# Mutating a nanobody against TsaB

The target was TsaB, the type 1 dimerization subunit of the tRNA (adenosine(37)-N6)-threonylcarbamoyltransferase complex, from the Terrabacteria group.

Target sequence: MRILAIETATSLGSVALLQDGDPVAVITEFVPRRHLEWLAPALRQLLETTGWTVAQVEAVAVSTGPGSFTSLRIGIATAITWARAKGIPAAGVPTLDAVALGTHAAGLVCAMLDVRRGEVAGALYTRDGSIHRIMDDIVGPVAHVVERLPAGPLTFSGDALARYADAVTAMRPDAVLAPRAQWSPTAVSVGRLGWDRLARGEQDDLYRLWPIYARAPVDQA

Starting nanobody, numbered sequentially: DVQLVESGGGLVQAGGSLRLSCAASGFTFSLNDMYWGRQAPGKGREWVSGINLFGTRKAYASSVKGRFTISRDNAKNTLYLQMNNLKPEDTALYYCVKERVDDDYYIPGRPISYYWGQGTQVTVSS

In silico complex, binder last:
Amino acid sequence: MRILAIETATSLGSVALLQDGDPVAVITEFVPRRHLEWLAPALRQLLETTGWTVAQVEAVAVSTGPGSFTSLRIGIATAITWARAKGIPAAGVPTLDAVALGTHAAGLVCAMLDVRRGEVAGALYTRDGSIHRIMDDIVGPVAHVVERLPAGPLTFSGDALARYADAVTAMRPDAVLAPRAQWSPTAVSVGRLGWDRLARGEQDDLYRLWPIYARAPVDQA
Amino acid sequence: DVQLVESGGGLVQAGGSLRLSCAASGFTFSLNDMYWGRQAPGKGREWVSGINLFGTRKAYASSVKGRFTISRDNAKNTLYLQMNNLKPEDTALYYCVKERVDDDYYIPGRPISYYWGQGTQVTVSS
């Protein structure tokens, strides 16, 4: 199965082509506030490098958040537009799942993203070559997330460590912090996780990946 | 400052047509999904239609589907609503609407707030 993967949750934009879950080509670039003008050229270059045609892409995987709202909208809208135009399935991938898969540590992994305004989004996984989520996303101050984690050996990853590594270490002196190179979600991880779902016959309703309707009127808020 | 300025409303007989426009400024229009909402006399606000940033996906409330067409011109920072076969129950103040998310992180499941324009009145006589 030939999969196109799109990851635009952070300033590190990433696109990949995968065959049967294995990466064939990857473009990763630091593109703060430039995802829109970057994405289409990056996708064209990816296809040119591999010699794949648009018609040879059989599915699309895309990260669905948490992430920068504008950059996620661009990536998800591109994935939906591609999937609709070609009549192919799409799979959404939680951003924290992609961070956890990209963290090369065995055992328990806490993936945490800095979601701004003094908050992080965190989730807990077991990792043994693949990931298994064992906790729903928790959003709040870093102490709030860390307090809910089990005792014992634990690797932390994700871009929240750029701001909160000292706080994590103070609360858990035995914490292992993943290398900075492993903190960002990548399209390779998104593509692998999307392929795992698609190989099981799972896919997402394109309309529900990113709804385009206003919520109920303000007098109901 | 986000500004959403609606125009094109007026008085029209049932079965008639109007085209609403929304001039947008103070944000990057081409990076935003856009919406039309309305508020009938004595009722709450309701959504009418939405369009994604590329103009490739559109949604409509069931009450207007097949009669209303949303569109956008990203080069002109303008949102449109073509309203055909108007009915008296379409009488409302019509608003251009965008999500309040420009500098924010998207967190799945967390509520989103909105910017609403001043509105343009549409009155459909029987």
């Amino acid at each position: 199965m030939r999969i196109l993967a799109i990851e635009t949750a952070t300033s590190l934009g990433s696109v990949a082509l995968l065959q049967d879950g294995d990466p064939v080509a990857v473009i990763t670039e630091f593109v703060p506030r430039r995802h829109l003008e970057w994405l289409a050229p990056a996708l064209r270059q990816l296809l040119e490098t591999t010699g794949w045609t648009v018609a040879q892409v059989e599915a699309v995987a895309v990260s669905t958040g948490p992430g920068s709202f504008t950059s996620l909208r661009i990536g998800i809208a591109t994935a939906i537009t591609w999937a609709r135009a070609k009549g192919i399935p799409a799979a959404g991938v939680p951003t924290l799942d992609a961070v956890a898969l990209g963290t090369h540590a065995a055992g328990l992994v806490c993936a945490m993203l800095d979601v701004r305004r003094g908050e992080v989004a965190g989730a807990l996984y077991t990792r043994d070559g693949s990931i298994h989520r064992i906790m729903d996303d928790i959003v709040g101050p870093v102490a709030h997330v860390v307090e809910r984690l089990p005792a014992g050996p634990l690797t932390f990853s994700g871009d929240a460590l750029a701001r909160y590594a000292d706080a994590v270490t103070a609360m858990r002196p035995d914490a292992v912090l993943a290398p900075r190179a492993q903190w960002s979600p990548t399209a390779v991880s998104v593509g692998r996780l999307g392929w795992d779902r698609l190989a099981r016959g799972e896919q997402d309703d394109l309309y529900r990946l990113w709804p385009i309707y206003a919520r109920a009127p303000v007098d109901q808020a | 400052d986000v500004q959403l300025v609606e125009s094109g409303g007026g008085l029209v007989q049932a079965g008639g047509s109007l085209r609403l426009s929304c001039a947008a400024s103070g944000f990057t229009f081409s990076l935003n999904d856009m919406y039309w909402g309305r508020q009938a006399p004595g009722k709450g606000r309701e959504w009418v239609s939405g369009i994604n940033l590329f103009g490739t996906r559109k949604a409509y409330a069931s009450s207007v589907k097949g009669r209303f067409t949303i569109s956008r011109d990203n080069a002109k920072n303008t949102l449109y609503l073509q309203m055909n076969n108007l009915k008296p129950e379409d009488t409302a103040l019509y608003y251009c609407v965008k999500e309040r998310v420009d500098d924010d992180y998207y967190i799945p499941g967390r509520p989103i707030s909105y910017y609403w324009g001043q509105g343009t009145q549409v009155t459909v006589s029987s």

All structures and outcomes here were predicted by computer, and none was confirmed by experiment.

## P108N

The CDR3 mutation P108N scored far below the starting design. Pro108 had rested against Gly65 and Pro66 in a target loop, and with asparagine there, the nanobody could not be placed reliably on the target. Proline offers a nonpolar ring and restricts the backbone, so both the fit and the shape of CDR3 may have suffered.

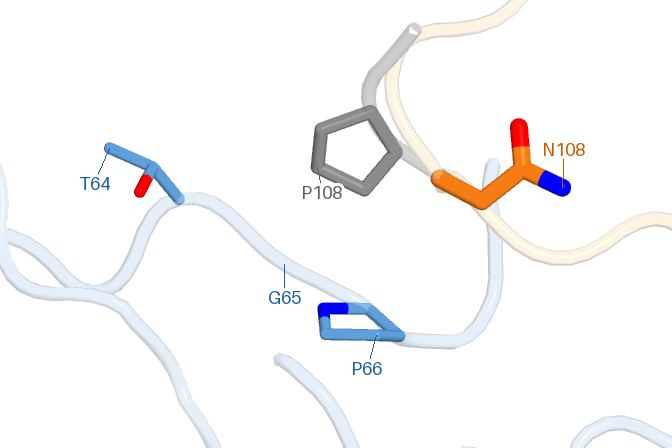
P108N laid onto the earlier pose, with the old side chain gray, the new one orange, and target Thr64, Gly65 and Pro66 blue. These views use one predicted model apiece and draw its polar contacts as dashes; the text goes by what most predictions agree on, which may be fewer bonds.

## D33N

In CDR1, D33N was disfavored relative to the starting design. Asp33 had formed a salt bridge with target Arg73 and a hydrogen bond with target Trp210, whereas asparagine only grazed these residues. Because the two side chains are nearly the same size, the missing negative charge was the likely cause.

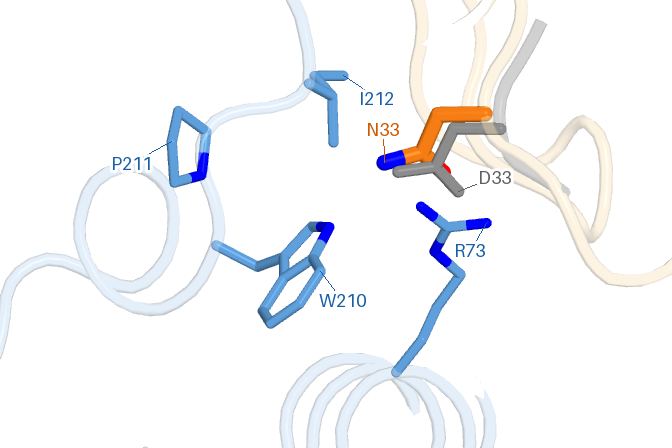
D33N beside target Arg73, Trp210, Pro211 and Ile212.

## N52V

With N52V in CDR2, the modelled interaction became weaker than at the start. Asn52 had hardly reached target Ile212, while valine settled against both Ile212 and Tyr213. However, the binder's Tyr35 lost contact with Tyr213, and its Ala59 with Ile212. The new hydrophobic contact seemed to come at its neighbors' expense.

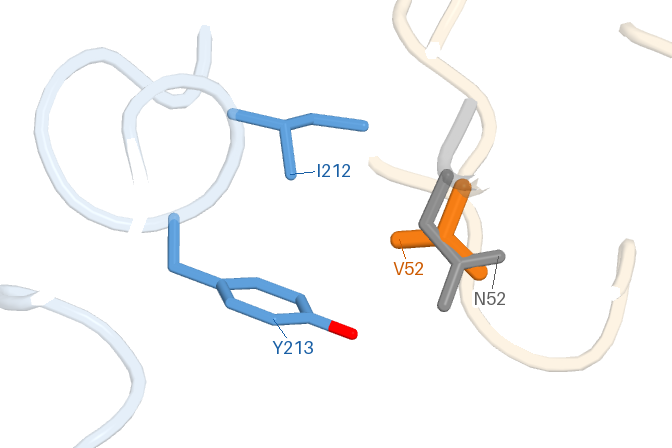
N52V with target Ile212 and Tyr213.

## Y114S

The CDR3 variant Y114S ranked far lower than the starting design. Tyr114 had only brushed target Tyr213, and serine made no lasting contact, so the direct interactions did not explain so large a drop. Among changes elsewhere, binder Leu31 left target Leu36 and Thr70, suggesting that the ring supported the interface indirectly.

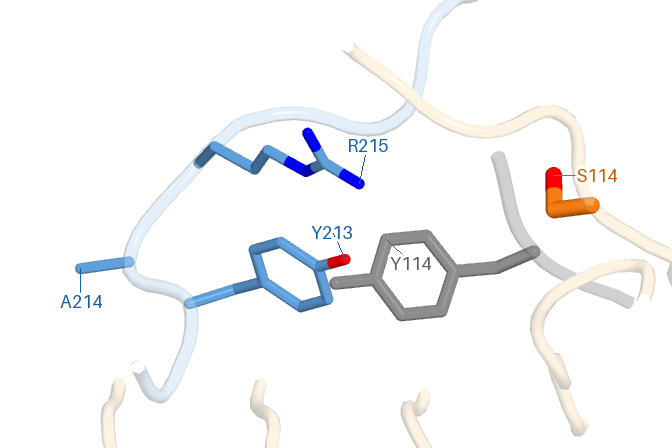
Y114S near target Tyr213, Ala214 and Arg215.

## F54Q

The calculation strongly disfavored F54Q, in CDR2, compared with the start. Phe54 had lain against Leu36 and Ala77 on the target's helices, but glutamine managed only a glancing contact with target Thr81. Hydrogen bonds from binder Leu31 and Thr56 also disappeared. A flexible polar amide was probably a poor substitute for a ring on this nonpolar patch.

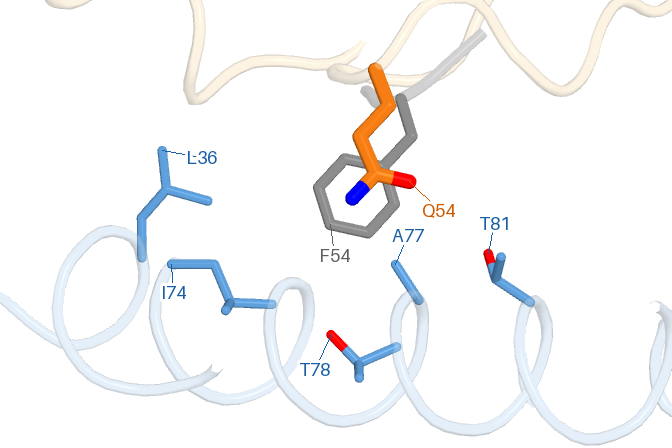
F54Q among target Leu36, Ile74, Ala77, Thr78 and Thr81.

## I107D

I107D, in CDR3, scored far below the starting design. Ile107 had nestled against target Val115 and Val139, and the aspartate variant yielded no dependable binding geometry. Burying a carboxylate against two valines would strip away its water without supplying a polar partner, a plausible reason for the result.

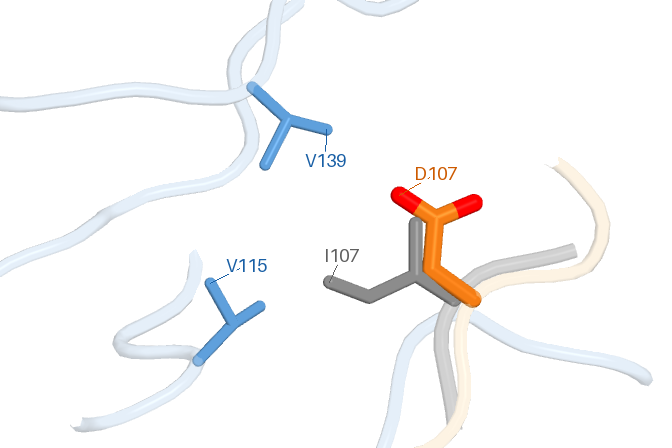
I107D with target Val115 and Val139.

## P108I

P108I made the modelled interaction much weaker than that of the starting design. Isoleucine in this CDR3 position kept the contact with target Gly65 but lost Pro66, and the nanobody shifted on the target. Since both a polar and a hydrophobic replacement fared badly, proline's particular shape or rigidity appeared to matter.

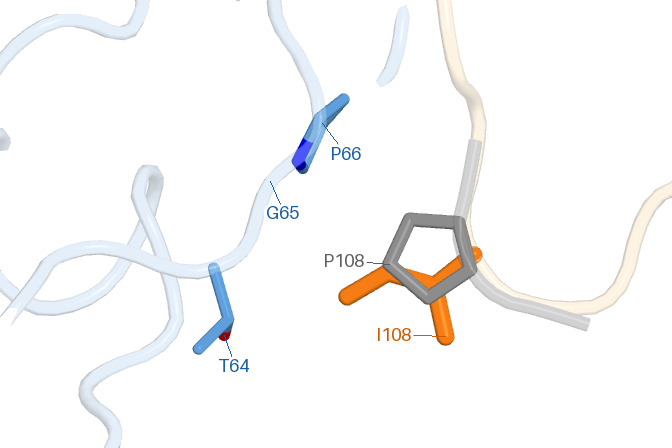
P108I beside target Thr64, Gly65 and Pro66.

## V101F

The V101F variant, also in CDR3, ranked lower than the start. Valine and phenylalanine both touched target Phe69, so the larger side chain found no additional partner. Binder Tyr105 gained a hydrogen bond to the backbone of target Asp114, while binder Thr56 lost its bond to target Thr81. This exchange did not clearly account for the decline.

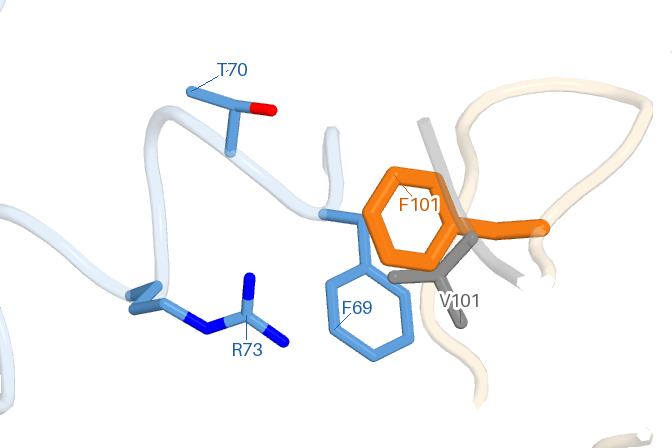
V101F near target Phe69, Thr70 and Arg73.

## Y105I

Y105I, in CDR3, scored above the starting design and was carried forward. Tyr105 had spread across target Pro66, Gly67, Ser68, Val115 and Arg116, of which isoleucine kept only the last two. Meanwhile, binder Asp104 gained close contact with target Phe69 and Thr70, and binder Thr56 with target Thr81.

The smaller, branched side chain may have suited Val115 and the aliphatic stem of Arg116 while letting the loop sit more closely. A residue with fewer partners of its own could thus give a higher-ranking design.

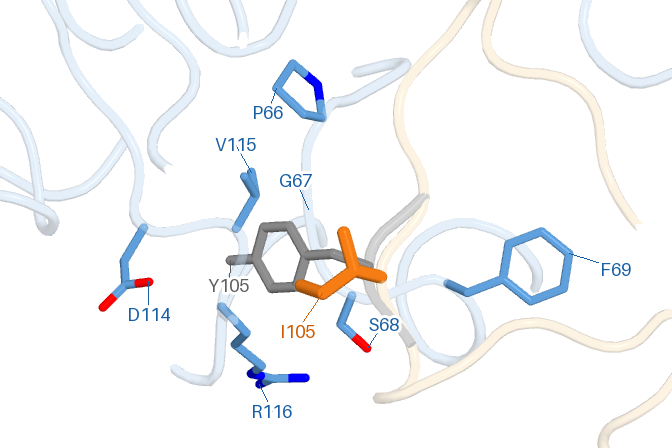
Y105I with target Pro66 through Phe69 and Asp114 through Arg116.

## Y114A

Adding the CDR3 mutation Y114A gave a variant that ranked far lower than the best design so far, which now contained Y105I. In that design, Tyr114 had leaned on target Ala214. Alanine instead made a backbone hydrogen bond with target Val218, while the binder's Leu31, Asp33 and Phe54 lost contacts on the target's helices. As with serine, removing the ring disturbed other parts of the interface, consistent with a structural role for the tyrosine.

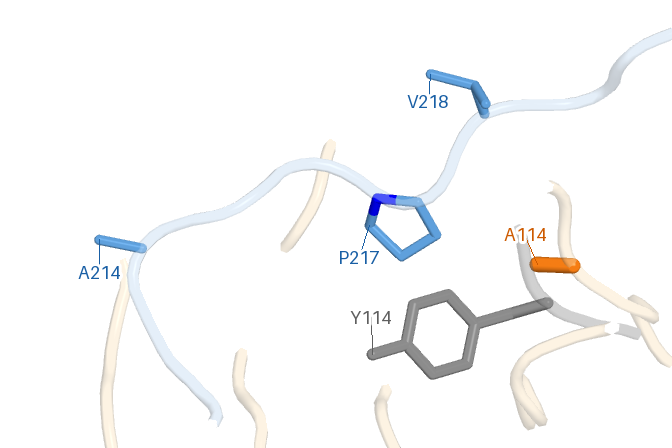
Y114A near target Ala214, Pro217 and Val218.

## D33P

D33P, in CDR1, was strongly disfavored against the best design so far. Proline still touched target Arg73 but supplied neither the salt bridge nor the hydrogen bond to target Trp210. Binder Leu31 and Phe54 also parted from target Leu36. Both replacements of Asp33 removed its charge, and proline may additionally have distorted CDR1.

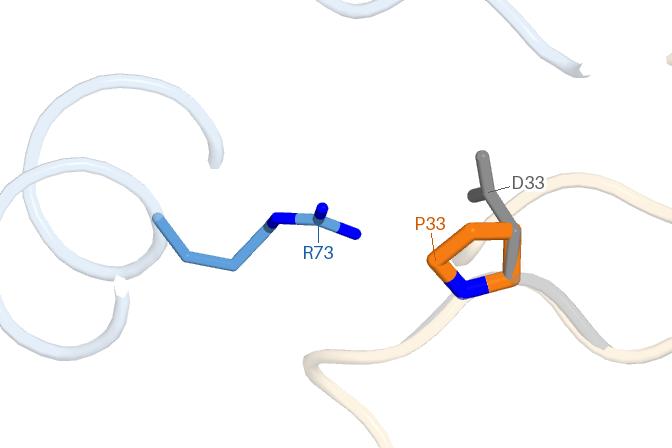
D33P beside target Arg73, with the earlier binder laid onto the new pose.

## D102E

The CDR3 variant D102E scored about level with the best design so far and was not kept. Aspartate and glutamate each lay against target Arg117 and formed a salt bridge with it. The site apparently tolerated a longer side chain of the same charge, even though a backbone hydrogen bond from binder Asp103 to target Arg116 was lost.

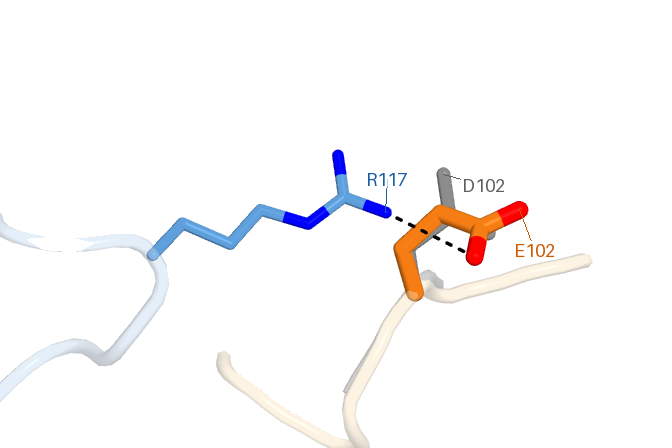
D102E with target Arg117.

## Y106S

With Y106S in CDR3, the modelled interaction grew much weaker than in the best design so far. Serine preserved the backbone hydrogen bond with target Gly67 and the contact with Phe69, but no longer reached target Leu72 or Trp210. The tyrosine's value therefore probably lay in a ring large enough to span these hydrophobic residues.

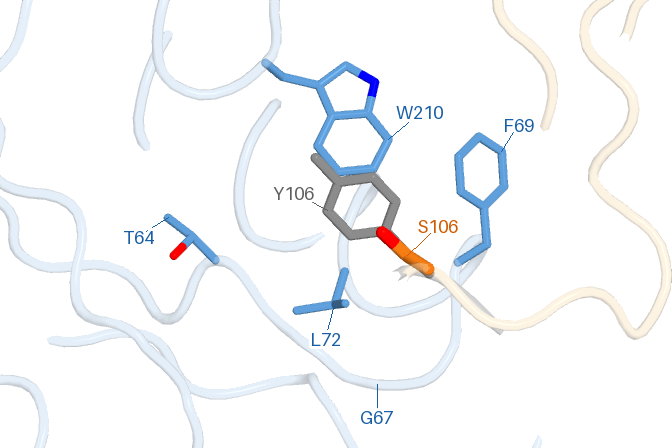
Y106S among target Thr64, Gly67, Phe69, Leu72 and Trp210.

## R57F

The calculation favored R57F, in CDR2, over the best design so far, and the mutation was kept. Arg57 had contacted target Ile80, Arg84, Tyr207 and Ile212 and hydrogen-bonded to the backbone of Trp210, but its positive charge sat close to that of Arg84. Phenylalanine lay against Arg84, Ile212 and Tyr213, and binder Asn52 gained a hydrogen bond to Tyr213.

Relief of charge repulsion, together with a ring suited to both arginine and nonpolar neighbors, may explain the gain. It came despite the loss of hydrogen bonds from binder Asp33 to target Trp210 and from binder Thr56 to Arg84.

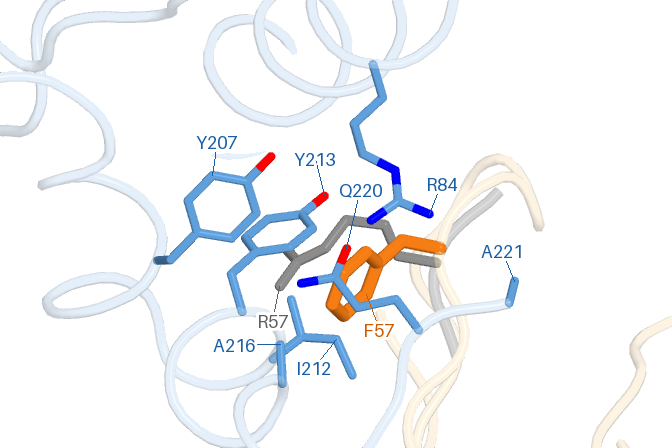
R57F with nearby target residues, including Arg84, Tyr207, Ile212 and Tyr213.

## The design with Y105I and R57F

The best design overall carried Y105I and R57F. It ranked far higher than the starting nanobody, and its interface was predicted with confidence.

Final sequence: DVQLVESGGGLVQAGGSLRLSCAASGFTFSLNDMYWGRQAPGKGREWVSGINLFGTFKAYASSVKGRFTISRDNAKNTLYLQMNNLKPEDTALYYCVKERVDDDIYIPGRPISYYWGQGTQVTVSS

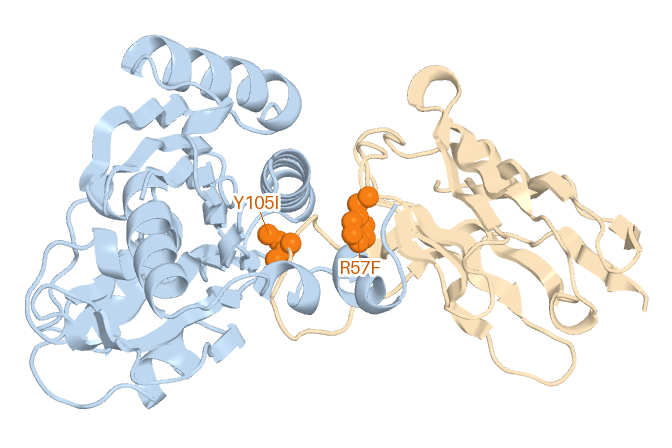
The whole final complex, with the target pale blue, the binder pale orange, and the Y105I and R57F side chains as orange spheres.

## What the predictions favored against TsaB

Along the target's Gly65 to Phe69 stretch and nearby valines, the predictions favored a closely fitted, largely hydrophobic CDR3 segment. The binder's Ile105 and Ile107 met target Val115, its Tyr106 reached Leu72 and Trp210, and its Pro108 covered Gly65 and Pro66. In CDR2, aromatic rings were preferred at position 54, facing target Leu36 and Ala77, and at 57, facing Arg84, Ile212 and Tyr213. Polar asparagine was preferred to valine at 52.

Acidic residues suited target Arg73, which paired with binder Asp33 and Glu99, although only Asp33 was tested by mutation. Either acid served at binder position 102, while in the final model Asp103 held the salt bridge to target Arg117.

The calculations argued against removing the binder's charge at 33, placing a positive charge beside target Arg84, putting polar groups at 54 or 107, enlarging Val101, replacing Pro108 and shrinking Tyr106. They also favored keeping Tyr114, whose importance was much greater than its sparse target contacts suggested.